# Changing an antibody Fv against a 4Fe-4S dicluster protein

The target was a 4Fe-4S dicluster domain-containing protein from a Deltaproteobacteria bacterium.

Target sequence: MIKPIPSLCTGCRICEIICSLTHESFIAPKQSRIRIRSNWPEEEKINLCVACEPKPCIDACPEVALSWDGYLRISESKCTGCFLCKEACPYGGIQTEKSKGFPFFCDTCLGEFQCVKWCPTKAVLKVE

Starting Fv, with heavy (HC) and light (LC) chains each numbered sequentially: VH: EVKLVESGGGLVKPGGSLKLSCAASGFIVSERSISWVRQTPEKRLEWVVSIYARGKTYYLDSVKGRFTVSRDNARNILYLQMTSLRSEDTAMYFCARRVRTDPRKGFFTIVWGAGTSVTVSS VL: DVLMTQTPLSLPVSLGDQASISCRSSQTLDRGDGYYMLDWFLQKPGQSPKLLIYKADNRASGVPDRFSGSGSGTDFTLKISRVEAEDLGVYYCFQHYKFPYTFGGGTKLEIK

In silico complex, binder last:
Amino acid sequence: MIKPIPSLCTGCRICEIICSLTHESFIAPKQSRIRIRSNWPEEEKINLCVACEPKPCIDACPEVALSWDGYLRISESKCTGCFLCKEACPYGGIQTEKSKGFPFFCDTCLGEFQCVKWCPTKAVLKVE
Amino acid sequence: EVKLVESGGGLVKPGGSLKLSCAASGFIVSERSISWVRQTPEKRLEWVVSIYARGKTYYLDSVKGRFTVSRDNARNILYLQMTSLRSEDTAMYFCARRVRTDPRKGFFTIVWGAGTSVTVSS
Amino acid sequence: DVLMTQTPLSLPVSLGDQASISCRSSQTLDRGDGYYMLDWFLQKPGQSPKLLIYKADNRASGVPDRFSGSGSGTDFTLKISRVEAEDLGVYYCFQHYKFPYTFGGGTKLEIK
Repeated sequence: MIKPIPSLCTGCRICEIICSLTHESFIAPKQSRIRIRSNWPEEEKINLCVACEPKPCIDACPEVALSWDGYLRISESKCTGCFLCKEACPYGGIQTEKSKGFPFFCDTCLGEFQCVKWCPTKAVLKVE
Repeated sequence: EVKLVESGGGLVKPGGSLKLSCAASGFIVSERSISWVRQTPEKRLEWVVSIYARGKTYYLDSVKGRFTVSRDNARNILYLQMTSLRSEDTAMYFCARRVRTDPRKGFFTIVWGAGTSVTVSS
Repeated sequence: DVLMTQTPLSLPVSLGDQASISCRSSQTLDRGDGYYMLDWFLQKPGQSPKLLIYKADNRASGVPDRFSGSGSGTDFTLKISRVEAEDLGVYYCFQHYKFPYTFGGGTKLEIK
């Protein structure tokens, strides 16, 4: 899982660049599964799925389209695109984008943790 | 091939009870979200209740405590138990379900039944 | 509750005219990134409602391309580029952003 440490975040958004590049094969920050939101003069907000215990996103789904298998998974055939899961997540870990009909979220880059590798201040960490 | 067929409507006096049925085919009622929507004689549409696949329910405030949705999974039927009926509950009652028609393109439709008529009159 | 206001209540047209129907919500319907939880339905006489547009600007399966939806935030529009006889009926907007889900009051599209 990935732990955000907002106090270390400079807002550089390298994590958004590398996340979208890894998943989309091109730089598309709106396709990033981790998102940095400016909150000046307060610390930055780091929005990603943190593998929380209660998983309110799964409970909010009317169609049982979301499941947990070491990371959050979606059944595209069951999803109706209501995005109630996004509203239910207190960590901003469920992302949406106009060109996609489904929510998307961290999948650990299938074990590569690219945002962790590239963060210059270690504001996102791999934890067990 | 998803189909919904409502039944059980009728004439009832204020304070009375009715139980509506929504028979489903082409899917299993316990695996999908289904809603009841009603249309008044003035042609206004009102969402009444939704039940999620896991059984969580959300009701219109004016029917909360009087209406109860339930499922018979063996018969594949969704029920709407209505009690303490009022004249303003007079409507055509529909069940409806959102259906994805193309998983790759994100196309949707909503399948409605034909409705069942409820009249609450002295 | 989210109030949905439709205008006009009645829209007389000649066949082949362009038609435009407005729907305004009392609060934003944006669930993120420009996705608005606003649908449009058509109900023809004696029939159940049929979905035309979902999420403000997406045509439902089988809906002709003369129908288009637009809008953002609280203001939404359904347009019909050339009205045909099969388009006559009552149009409803519907929000499913927040419980209780609510419909607009309807717009009757009818011949002049």

All the structures and binding effects you will see were computed, not measured.

## 1. HC S33L, HC R98K and LC R31M

HC S33 touched target P62 and E63, and HC R98 hydrogen-bonded to the backbone of target T80. LC R31, in CDR-L1, bonded to target C82's backbone, lay against F83 and L84, and formed a salt bridge with E87.

I'd call this trio a predicted loser for binding, so the starting design remained the parent. Leucine preserved serine's contacts, lysine lost the T80 bond, and methionine kept only F83. Losing arginine's polar contacts may have hurt, though no change was isolated.

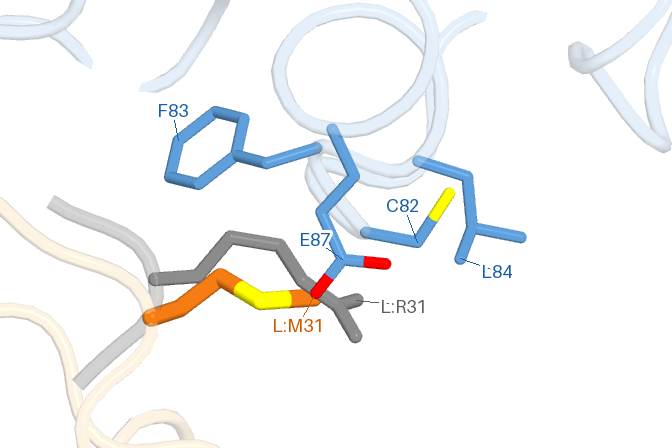
LC R31M beside target C82, F83, L84 and E87, with the old side chain gray, the new one orange and the target blue. Each close-up shows one of several predicted models, with close polar atoms joined by dashes; only those that persist from model to model count as bonds in the text.

## 2. HC Y52W and HC G106N

HC Y52, in CDR-H2, rested on target P62, while HC G106, in CDR-H3, had no steady contact.

With both changes, binding was expected to increase, and this variant became the parent. Tryptophan spanned target P62 and L84, and asparagine reached target G101. The larger ring plausibly buried more nonpolar surface, but either change could have contributed.

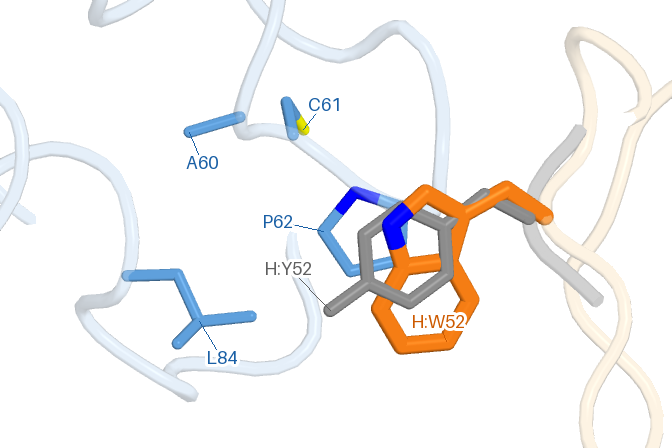
HC Y52W with target A60, C61, P62 and L84.

## 3. HC R98K and LC R31Y

HC R98 now simply leaned on target T80, and LC R31 still engaged target C82, F83, L84 and E87.

Against the parent, this variant tied on predicted affinity and was set aside. Lysine bonded to T80's backbone, while tyrosine lay against F83 and E87 without a salt bridge. Perhaps ring packing or the new bond made up the difference.

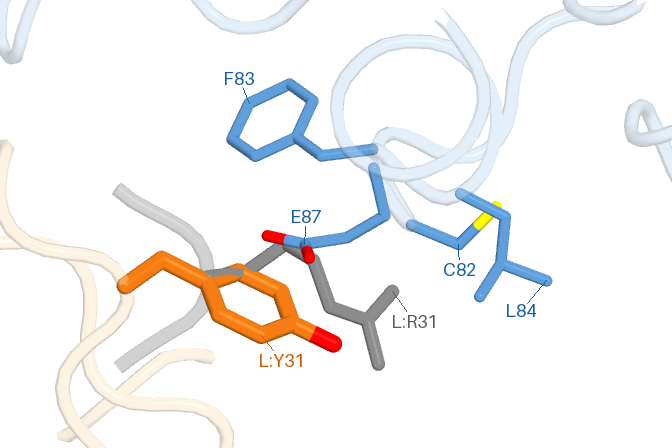
LC R31Y with target C82, F83, L84 and E87.

## 4. LC Y97R

LC Y97, in CDR-L3, only grazed target E87.

Looking at Y97R, the computed binding verdict was neutral, and the parent stayed. Arginine did form a salt bridge with E87. Exposed charge pairs often gain little over contact with water, which may explain the tie.

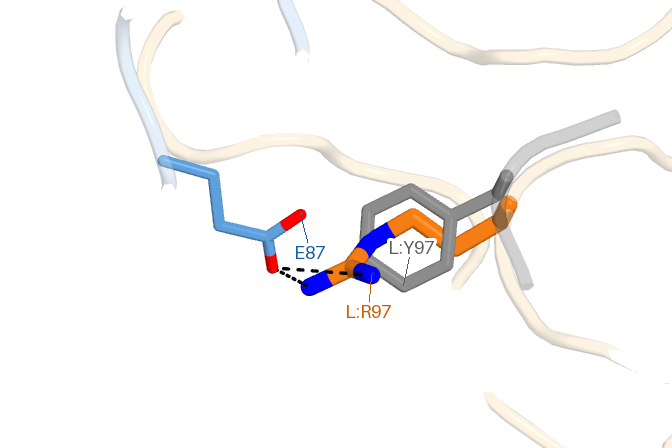
LC Y97R near target E87.

## 5. LC Y35F

LC Y35, in CDR-L1, nestled among target F83, T96, E97 and K98, and hydrogen-bonded to the target backbone at E97, K98 and K100.

Relative to the parent, Y35F made the modelled interaction stronger, and it was carried forward. The ring kept its packing but lost those bonds, while LC G34 gained a backbone bond to target K98. Possibly the hydroxyl's bonds had not repaid the cost of stripping away its water.

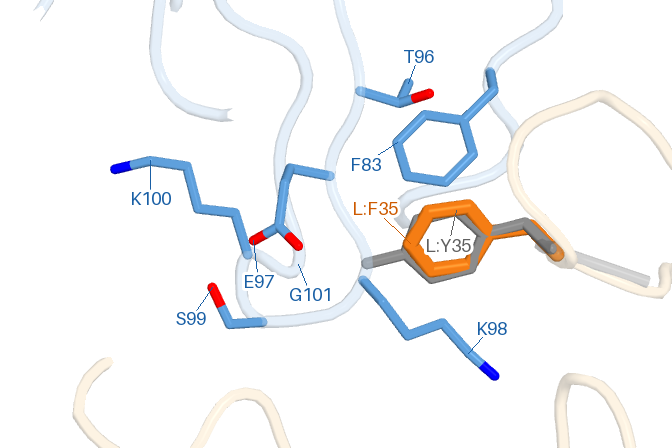
LC Y35F with target F83, T96, E97, K98 and K100.

## 6. HC A53R, HC R100E and LC R31N

HC A53 shared a backbone bond with target P62 and touched E63. HC R100 bonded to target E76's backbone and touched F102, and LC R31 held the target patch from C82 to E87.

With these changes, predicted affinity fell sharply, and the variant was dropped. It could not be placed reliably on the target, so I can't assign new contacts. Crowding at HC 53, a reversed charge at HC 100 and a shorter reach at LC 31 were all possible causes.

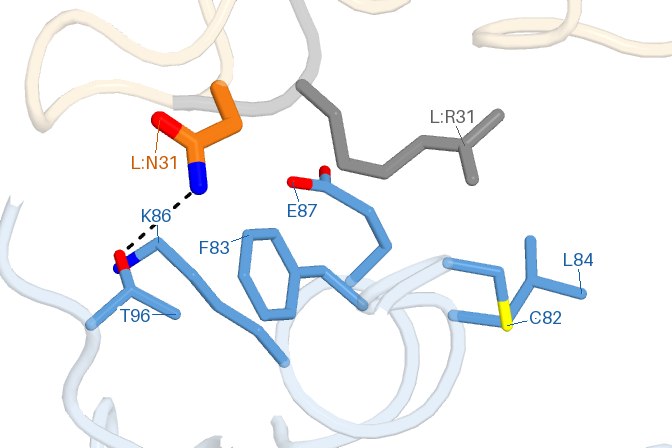
LC R31N with target C82, F83, L84 and E87.

## 7. LC G34N

LC G34 hydrogen-bonded to target K98 through its backbone.

I'd call G34N neutral for predicted binding, so the parent kept glycine. The bond survived, and the added side chain apparently found nothing to hold.

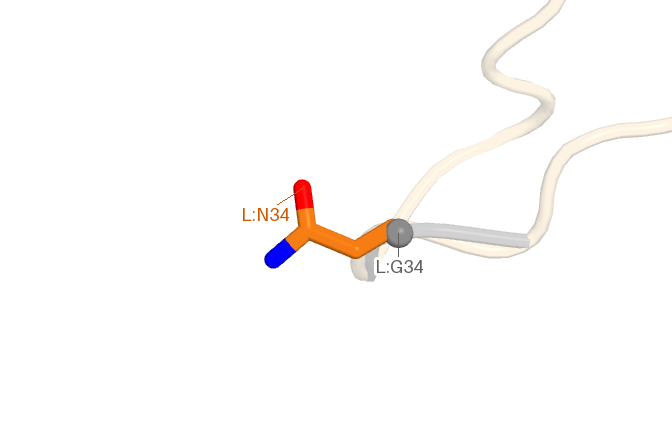
LC G34N, with no target residue near enough to draw.

## 8. HC R100Y and HC F108W

In CDR-H3, HC R100 contacted target E76 and F102, while HC F108 sat against target C79 and T80.

Once both changes were in, binding was expected to decrease, and neither was kept. Tyrosine bonded to the backbone of E76 and C79 and touched S77, but left F102. Tryptophan merely brushed T80. It may have been too bulky, although losing arginine could also have mattered.

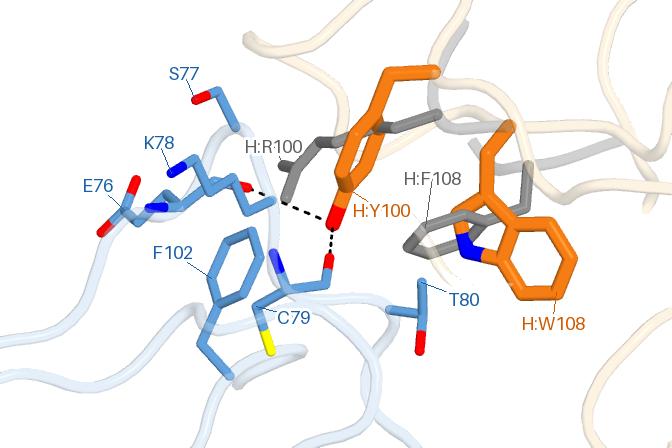
HC R100Y and F108W with target E76, S77, C79, T80 and F102.

## 9. HC R32Y and LC F35H

HC R32, in CDR-H1, lay against target K78, putting two positive charges close together. LC F35 contacted target F83, T96, E97 and K98.

This variant drew level with the parent on modelled affinity and was not adopted. Tyrosine left K78 and scarcely reached target E63. Histidine packed against only F83 and K98, but bonded to the backbone of target E97 and K100. Relief from repulsion may have offset the reduced packing.

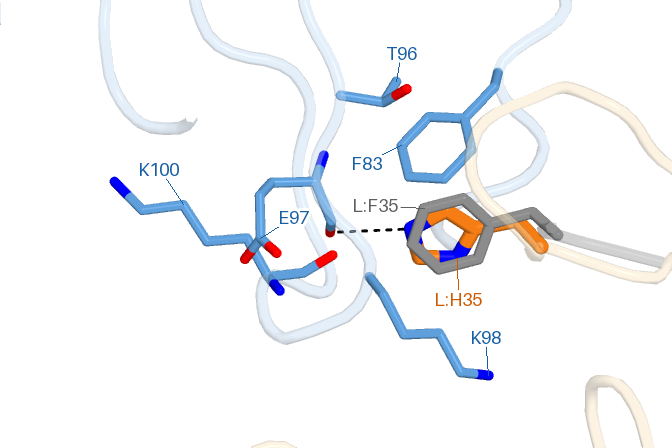
LC F35H with target F83, T96, E97, K98 and K100.

## 10. HC W52D

HC W52 covered target P62 and L84.

For W52D, the predicted binding verdict was unfavorable, so tryptophan stayed. Aspartate reached only P62, and LC R31 lost its hold on target C82 and L84. New polar contacts elsewhere did not compensate, suggesting that this nonpolar patch preferred a broad ring to a small charged group.

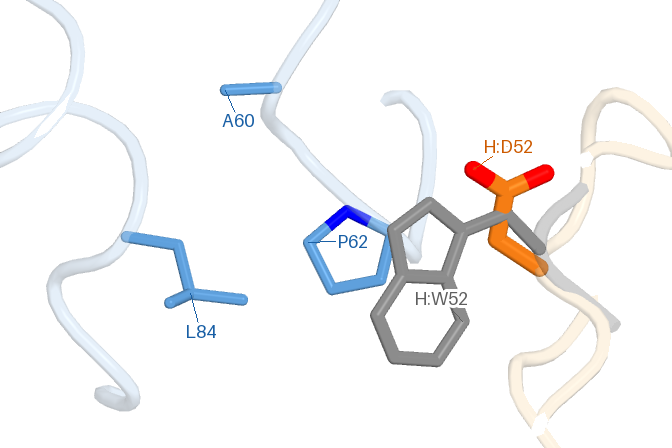
HC W52D with target A60, P62 and L84.

## 11. HC S33D, LC R31E and LC F35P

HC S33 touched target P62 and hydrogen-bonded to E63. LC R31 paired with target E87, and LC F35 lay between target F83 and the T96–K98 loop.

Compared with the parent, these changes made the computed interaction much weaker, and they were discarded. Aspartate sat near E63 and glutamate near E87, each facing a like charge, while proline lost target E97 and K98. Repulsion and lost packing probably added up.

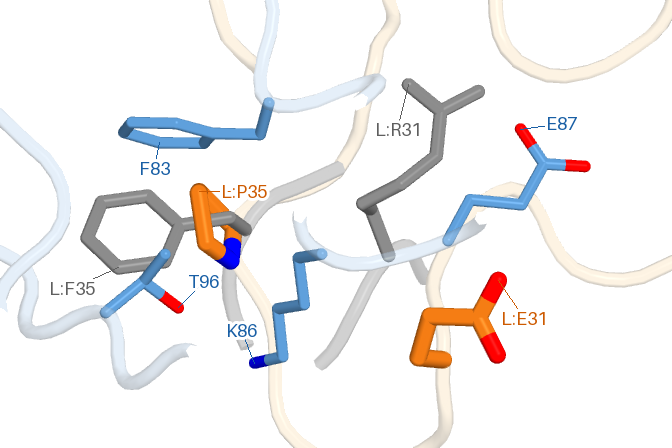
LC R31E and F35P with target F83, K86, E87 and T96, the old binder overlaid on the new pose.

## 12. HC F108T and LC Y97N

HC F108 rested on target C79 and T80, and LC Y97 skimmed target E87.

Through these changes, predicted affinity held steady, and the parent stood. Neither new residue made a lasting contact, and two salt bridges elsewhere disappeared. The contacts don't explain the tie, but it suggested that neither ring was essential.

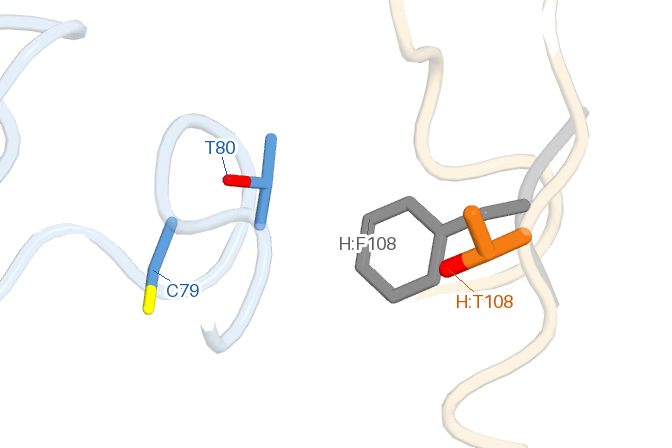
HC F108T with target C79 and T80.

## 13. HC S33A

HC S33 touched target P62 and bonded to E63 through both backbone and side chain.

I'd call S33A neutral in the binding prediction, and serine was retained. Alanine kept the packing and the backbone bond, so the hydroxyl seemed dispensable.

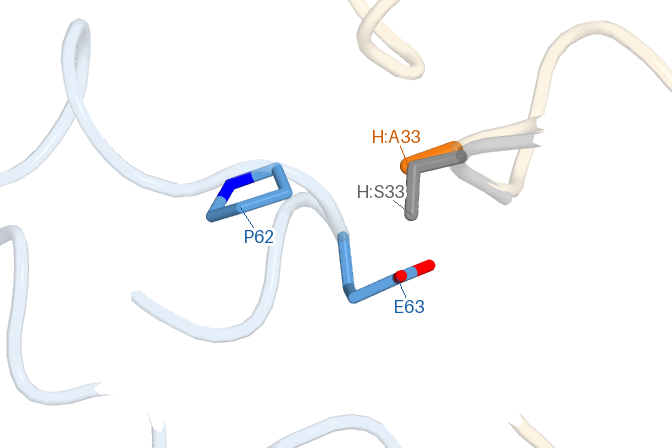
HC S33A with target P62 and E63.

## 14. LC D33Y

LC D33, in CDR-L1, formed salt bridges with target R35 and K86 and hydrogen-bonded to target T96.

With D33Y in place, binding was expected to decline, so it was rejected. Tyrosine touched R35 and T96 and bonded to R35, but both salt bridges went, as did LC G34's backbone bond. A bulky neutral ring probably suited these basic neighbors less well than an acid.

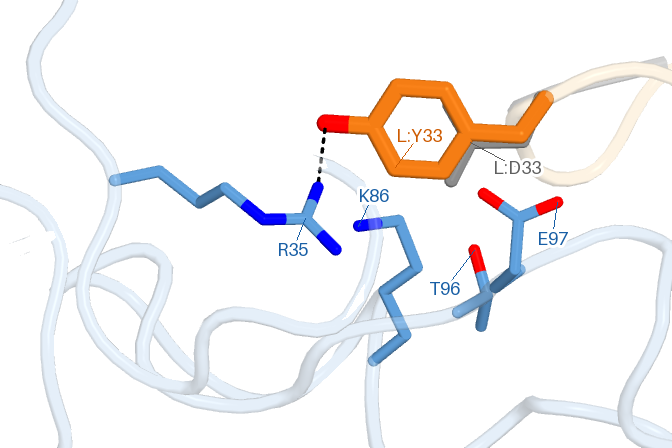
LC D33Y with target R35, K86, T96 and E97.

## 15. HC R98L

HC R98 leaned on target T80 without a hydrogen bond.

Against the parent, R98L tied on computed affinity and was not kept. Leucine touched T80 too, suggesting that this contact needed no positive charge.

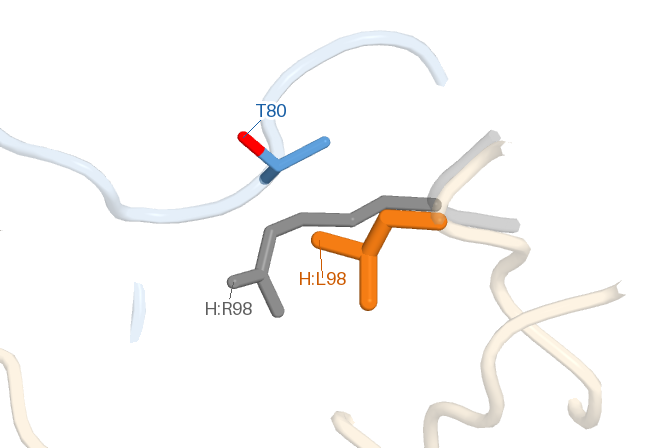
HC R98L beside target T80.

## 16. HC F108L

HC F108 still lay against the target's C79–T80 loop.

Looking at F108L, the modelled binding verdict was favorable, and we had a new parent. Leucine touched only T80, and HC R100 lost its bond to target E76, but HC P103 settled against target E76 and S77. A smaller hydrophobic side chain may have let CDR-H3 reseat while keeping a contact that threonine had lost.

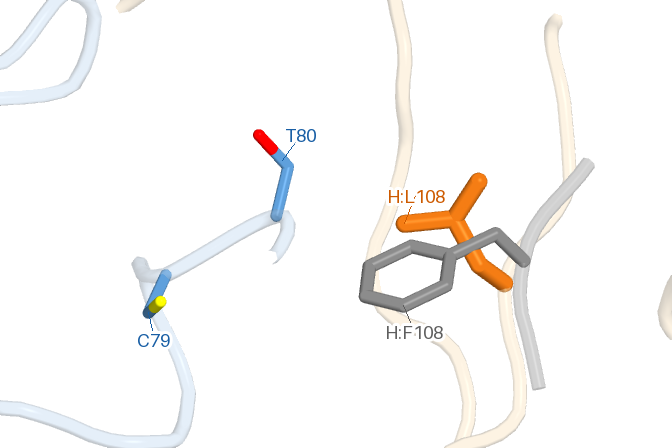
HC F108L with target C79 and T80.

## 17. LC D33E, LC G34V and LC Y97R

LC D33 engaged target R35, K86 and T96, LC G34 made a backbone bond to target K98, and LC Y97 hardly reached target E87.

Relative to the parent, this trio made the predicted interaction stronger, and it was adopted. Glutamate rested against K86 without aspartate's salt bridges, valine packed against K98, and arginine paired with E87. LC G32 also gained a backbone bond to T96. Because Y97R alone had tied in an earlier parent, a resettled CDR-L1 may have helped, but I can't divide the credit.

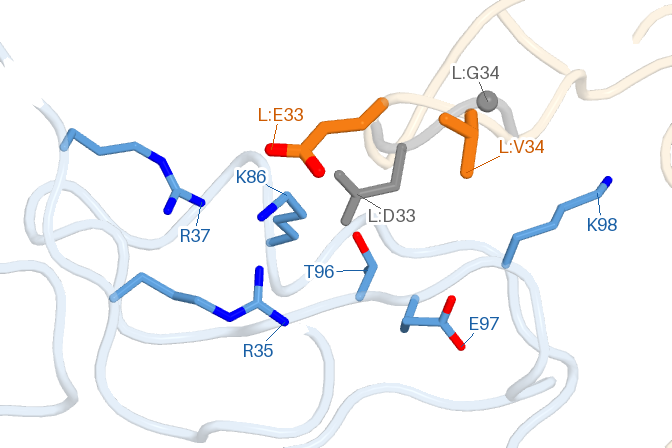
LC D33E and G34V with target R35, K86, T96 and K98.

## What this target wanted

That last variant was the best overall, with a confidently modelled interface and predicted binding far better than the start. It carried HC Y52W, G106N and F108L, and LC D33E, G34V, Y35F and Y97R.

Final sequence: VH: EVKLVESGGGLVKPGGSLKLSCAASGFIVSERSISWVRQTPEKRLEWVVSIWARGKTYYLDSVKGRFTVSRDNARNILYLQMTSLRSEDTAMYFCARRVRTDPRKNFLTIVWGAGTSVTVSS VL: DVLMTQTPLSLPVSLGDQASISCRSSQTLDRGEVFYMLDWFLQKPGQSPKLLIYKADNRASGVPDRFSGSGSGTDFTLKISRVEAEDLGVYYCFQHRKFPYTFGGGTKLEIK

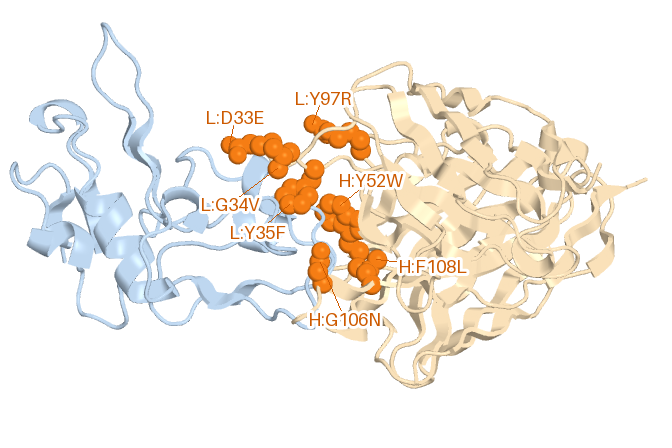
The final complex, with the target pale blue, the binder pale orange and the changed side chains as orange spheres.

The predictions favored well-fitted nonpolar side chains: tryptophan at HC 52 across target P62 and L84, phenylalanine at LC 35 between target F83 and K98, and leucine at HC 108 against target T80. HC A53 and R100 held the target backbone, and replacing them occurred only in variants that lost ground.

The best design presented arginines at LC 31 and 97 to target E87, though tyrosines there could tie, and an acid at LC 33 beside target K86. HC 98 tolerated leucine, and HC 33 alanine.

The predictions argued against aspartate at HC 52 and tyrosine at LC 33. Less certainly, because these came in combinations, they disfavored acids facing target E63 or E87, proline at LC 35 and extra bulk at HC 108.